The target is a response regulator from Chloroflexota.

Target sequence: MADAIMIVDDDRDFRTTLHEISQDEGWGVVSTEDGYQAIQLASMSPFDLVFMDIRMPGIDGVETFLKIKETLPECMVVMMTGHADQSLIKKALREGAITCLRKPVSIEQVLEIASKALPQR

Starting antibody Fv, numbered sequentially along each chain: VH: QVQLVESGGGLVKPGGSLRLSCAASGFLIVFFDFTWIRQAPGQGLEWVSYISTDGSTIYYADSVKGRFTISRDNAKNSLFLQMNSLRVEDTAVYYCARGIYQGTLDVWGQGTTVTVSS VL: DIQMTQSPSSLSASVGDRVTITCRASQSIEDDLNWYQQKPGKAPKLLIYAADFLLSGVPSRFSGSGSGTDFTLTISSLQPEDFATYYCQQSYDPEHVTFGQGTRLEIK

All structures and outcomes here are computed by a structural model, so they are plausible but untested.

## VH 100 and VL 32

VH Ile100 rests against target Leu93 and hydrogen-bonds through its backbone to Thr99, while VL Asp32 hydrogen-bonds to target Gln86. Would ordering VH I100L with VL D32N give a better binder?

Yes, the model predicts so, and this becomes the working design. Leu100 stays against Leu93, but the backbone bond drops out and Asn32 only grazes Gln86. These contacts don't explain the gain.

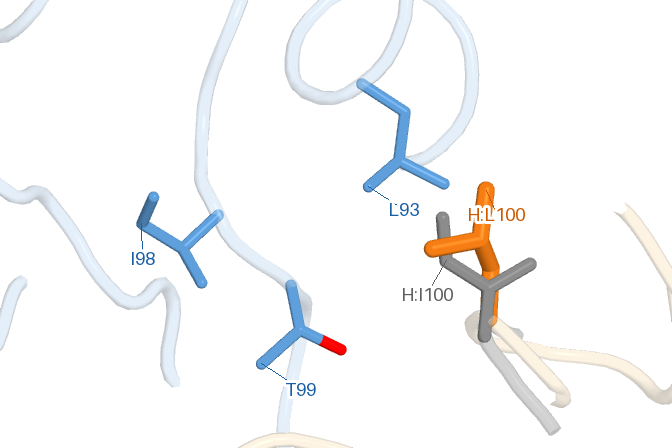
VH I100L near target Leu93, Ile98 and Thr99, with the old side chain gray, the new one orange and the target blue. In every panel, a dashed line is a polar contact in that particular model; some don't hold up in repeat predictions, and the text doesn't count them.

## VH 31 and 32, VL 50 and 53

VH Phe31 sits among target Val78, Ile98, Thr99, Ile113 and Ala117, and VH Phe32 touches Thr99. VL Ala50 and Phe53 meet target Lys90. Is a version with VH F31H and F32Y plus VL A50K and F53M better?

No, it is predicted to be far poorer, with no reliable binding pose. Polar histidine may suit that greasy patch badly, and the new lysine may repel Lys90.

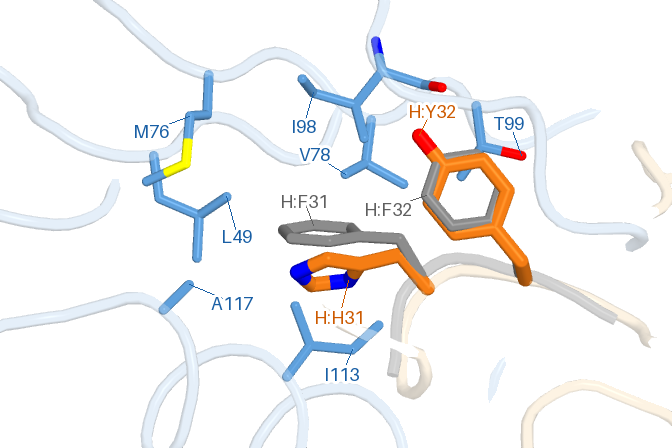
VH F31H and F32Y laid onto the earlier pose, near target Val78, Ile98, Thr99 and Ile113.

## VH 28, 30, 31 and 54

In VH, Leu28 touches target Lys116 and Ala117, Val30 meets Glu112, Ile113 and Lys116, Phe31 occupies its hydrophobic patch, and Asp54 lies against Gln109. Should L28F, V30I, F31I and D54R go into affinity maturation?

No, together they are expected to undermine binding severely, and the model cannot place the antibody with confidence. The CDR-H1 replacements all stay hydrophobic, so shape may matter, though Arg54 could also be responsible.

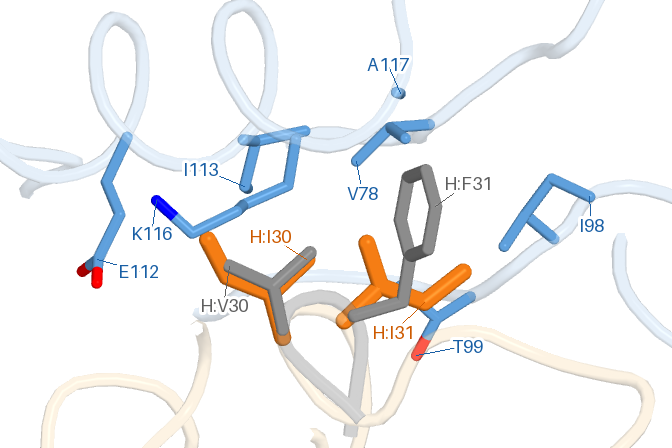
VH F31I and V30I laid onto the earlier pose, near target Val78, Ile98, Ile113 and Lys116.

## VH 53 and 102, VL 31 and 96

VH Thr53 touches target Leu101, and VL Asp31 forms a salt bridge with target Lys90. VH Gln102 and VL His96 make no lasting contact. Do VH T53A and Q102E with VL D31E and H96S make a gain-of-binding variant?

Yes, it gains predicted binding and becomes the working design. VH Glu102 forms a salt bridge with target Arg102, a plausible contributor. VL Glu31 lets go of Lys90, but VL Asp52 picks it up. Ala53 only brushes the target, and Ser96 stays clear. Elsewhere in VH, Leu100 regains the backbone bond, Phe32 reaches Ile98 and Phe31 leaves Thr99.

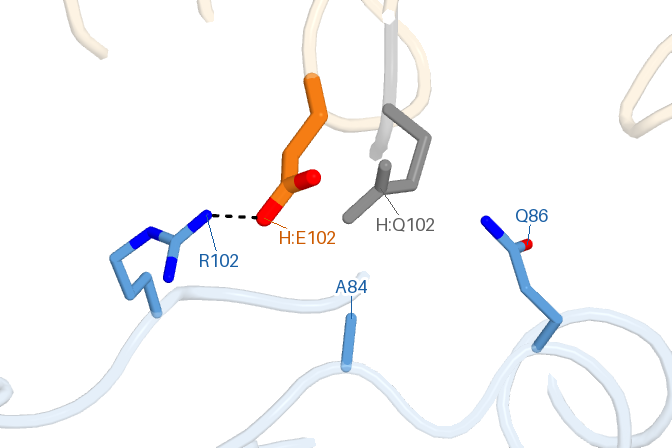
VH Q102E near target Ala84, Gln86 and Arg102.

## VH 28 and 54

VH Leu28 lies against target Lys116 and Ala117, and VH Asp54 against Gln109. Is L28F with D54Y worth synthesizing for tighter binding?

No, it is predicted to bind much worse, and no convincing pose emerges. Both designs that enlarge these positions fare badly, which suggests limited room beside the target's helix, though neither position is tested alone.

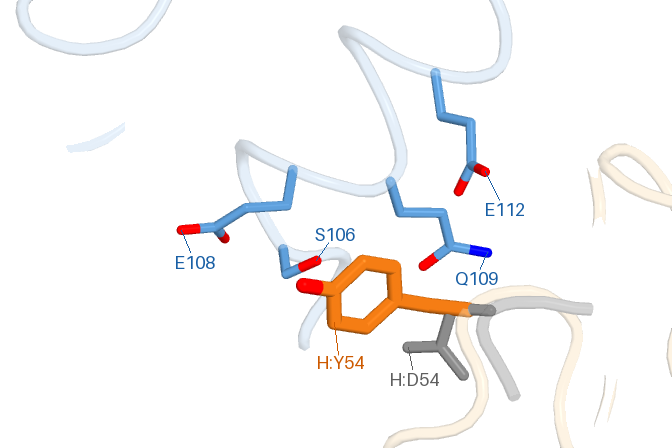
VH D54Y near target Ser106, Glu108, Gln109 and Glu112.

## VH 33 and VL 94

Neither VH Asp33 nor VL Pro94 touches the target consistently. Is VH D33S with VL P94L harmful or helpful to the complex?

Helpful, the model predicts, so both join the working design. Neither new residue makes steady contact, but VH Tyr101 gains a hydrogen bond to target Arg102. The effect may be indirect, perhaps through the way the loops settle.

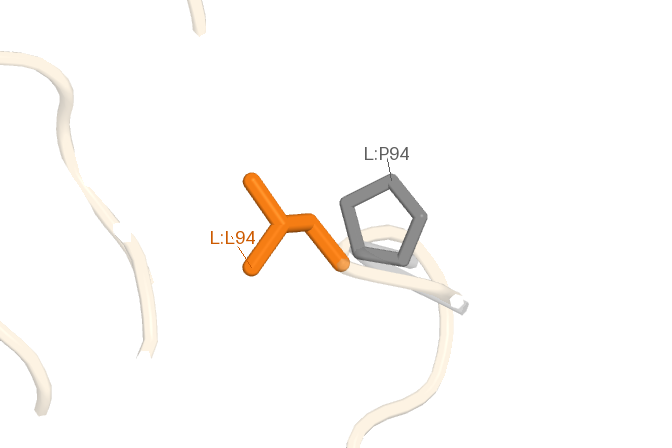
VL P94L, with no target residue close enough to draw.

## VH 31 and 101

VH Phe31 contacts target Val78, Ile98, Ile113 and Ala117. VH Tyr101 lies against Ile89 and Cys100 and hydrogen-bonds to Arg102. Would ordering F31L with Y101F give a better binder?

No, a much worse one is predicted. Leu31 keeps only Ile113, probably because it is too small to span the patch. Phe101 loses the hydrogen bond but nestles against target Thr81, Ile89, Cys100 and Arg102, while VL Tyr49 meets Leu93.

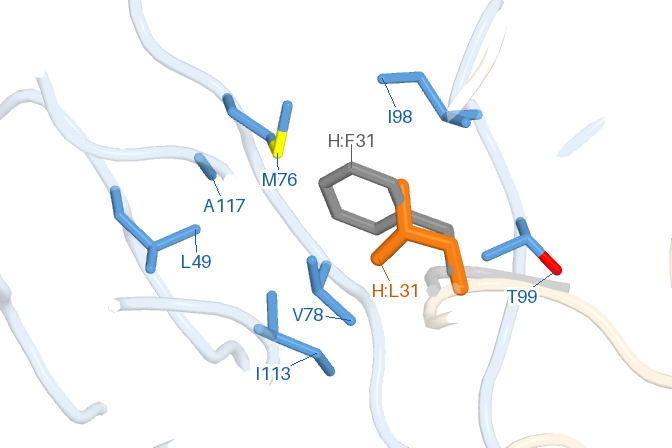
VH F31L near target Val78, Ile98, Ile113 and Ala117.

## VH 30 and 100

VH Val30 touches target Glu112, Ile113 and Lys116. VH Leu100 meets Leu93 and bonds through its backbone to Thr99. Does V30L with L100W beat the working design?

No, it comes out far poorer in the model, without a dependable pose. Both side chains grow, so either could crowd the interface.

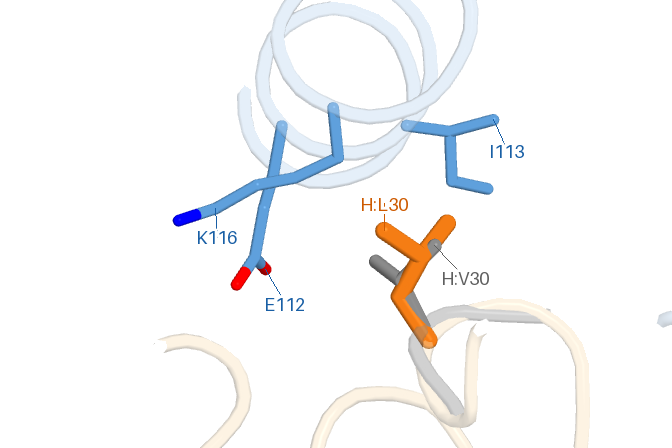
VH V30L near target Glu112, Ile113 and Lys116.

## VH 100 and VL 53

VH Leu100 holds target Leu93 and Thr99, and VL Phe53 rests on target Arg94. Should VH L100H with VL F53M go into affinity maturation?

No, the pair is expected to weaken binding greatly. His100 keeps the old contacts and adds a hydrogen bond to the Ile98 backbone, and Met53 touches Lys90 and Arg94. However, VH Tyr101 loses its bond to Arg102. Burying a polar ring beside Leu93 may cost more than the new bond repays.

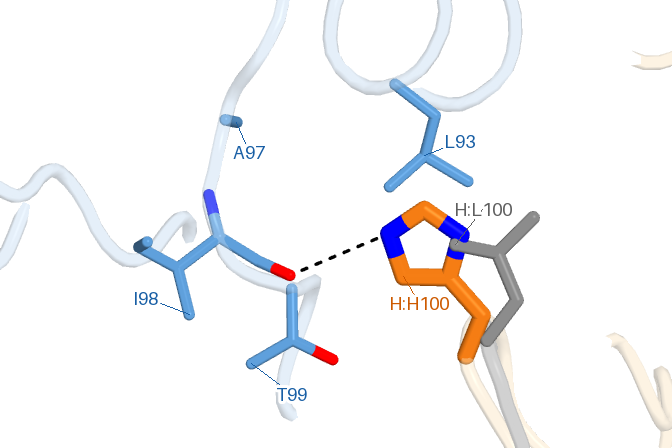
VH L100H near target Leu93, Ala97, Ile98 and Thr99.

## VH 31 and VL 32

VH Phe31 spans target Val78, Ile98, Ile113 and Ala117, while VL Asn32 now hydrogen-bonds to target Gln86. Is VH F31L with VL N32E a gain-of-binding variant?

No, the predicted loss is large. Leu31 again retains only Ile113, and Glu32 scarcely reaches Gln86. The repeated loss of packing makes F31L the main suspect.

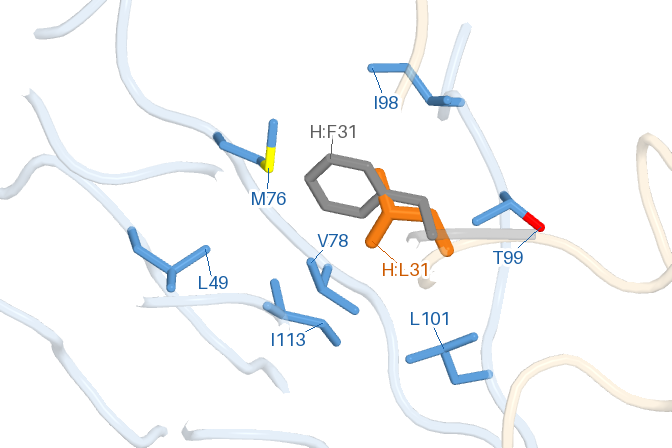
VH F31L near target Leu49, Val78, Ile98 and Ile113.

## VH 101 and VL 49

VH Tyr101 contacts target Ile89 and Cys100 and hydrogen-bonds to Arg102. VL Tyr49, a framework residue, only skims target Lys90, Leu93 and Arg94. Is VH Y101F with VL Y49W worth synthesizing?

Yes, tighter binding is predicted, and this becomes the working design. Phe101 sits against Thr81, Ile89, Cys100 and Arg102, while Trp49 settles onto Ile89, Lys90 and Leu93. The larger indole probably covers that helix better. Phe101 is evidently tolerated here, which further implicates F31L in their earlier pairing.

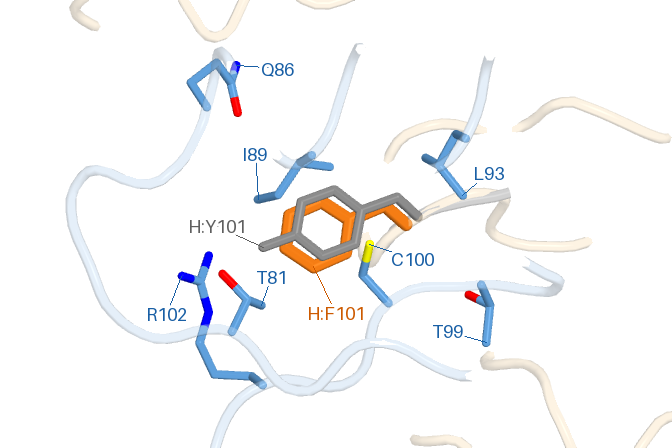
VH Y101F near target Thr81, Ile89, Cys100 and Arg102.

## VH 31 and VL 32 revisited

VH Phe31 now touches target Leu49 alongside Val78, Ile98, Ile113 and Ala117, and VL Asn32 bonds to target Gln86. Is VH F31Y with VL N32G harmful or helpful?

Harmful, according to the model. Tyr31 gains Thr99 but loses Leu49 and Ala117, VH Phe32 slips off Ile98, and Gly32 makes no lasting contact. The added hydroxyl may fit the hydrophobic patch poorly, and losing the Gln86 bond may also count.

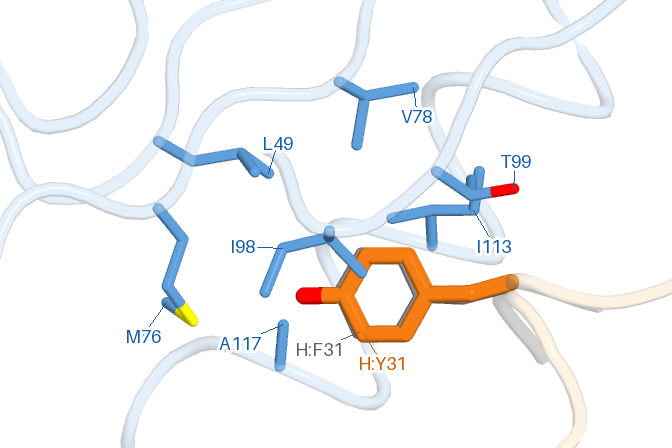
VH F31Y near target Leu49, Val78, Ile98, Thr99 and Ala117.

## VH 31 and 100

VH Phe31 fills its patch around target Val78 and Ile113, and VH Leu100 contacts Leu93 and Thr99. Would ordering F31T with L100P give a better binder?

No, it is predicted to be far worse, and its pose is uncertain. Threonine likely leaves the patch underfilled, while proline lacks a backbone NH and may distort CDR-H3.

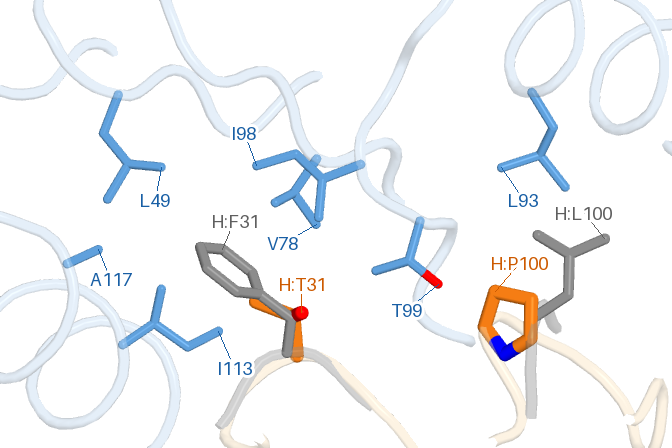
VH F31T and L100P laid onto the earlier pose, near target Val78, Leu93, Thr99 and Ile113.

## VL 50 and 53

VL Ala50 touches target Gln86 and Lys90, with a backbone hydrogen bond to the latter. VL Phe53 lies against Lys90 and Arg94. Is the version with A50L and F53L better?

No, it is a poorer binder in the model. Both leucines touch only Lys90, and the backbone bond is gone. Position 50 may need to stay small, and a flat ring at 53 may suit Arg94 better.

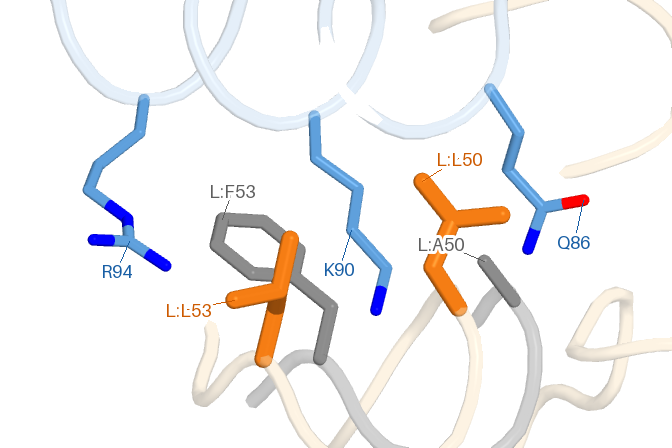
VL A50L and F53L near target Gln86, Lys90 and Arg94.

## What this target wants

The best design carries VH D33S, T53A, I100L, Y101F and Q102E with VL D31E, D32N, Y49W, P94L and H96S. It is predicted to bind far better than the starting antibody, with a confidently modelled interface.

Final sequence: VH: QVQLVESGGGLVKPGGSLRLSCAASGFLIVFFSFTWIRQAPGQGLEWVSYISADGSTIYYADSVKGRFTISRDNAKNSLFLQMNSLRVEDTAVYYCARGLFEGTLDVWGQGTTVTVSS VL: DIQMTQSPSSLSASVGDRVTITCRASQSIEENLNWYQQKPGKAPKLLIWAADFLLSGVPSRFSGSGSGTDFTLTISSLQPEDFATYYCQQSYDLESVTFGQGTRLEIK

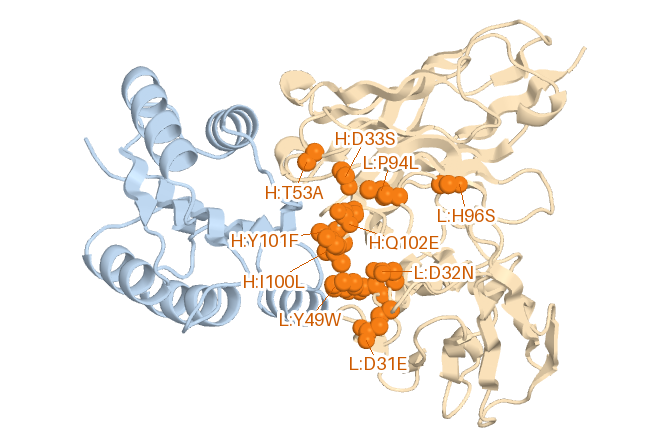
The final complex, with the target pale blue, the binder pale orange and side chains that differ from the start as orange spheres.

Replacements were always tested in groups, so individual preferences are inferences. Most consistently, the predictions favor phenylalanine at VH 31, filling the patch formed by target Leu49, Val78, Ile98, Ile113 and Ala117. They also favor leucine at VH 100 against Leu93, aromatic rings at VH 101 and VL 49 around Ile89, and small VL Ala50 with aromatic VL Phe53 along the helix bearing Lys90 and Arg94.

Around that core, the model favors complementary polar groups: VH Glu102 for target Arg102, VL Asn32 for Gln86, and VL Asp52 and Glu31 for Lys90, which both bridge in the final design.

The predictions argue against replacing VH Phe31, adding bulk at VH 28, 30 or 54 or VL 50, and putting histidine, tryptophan or proline at VH 100.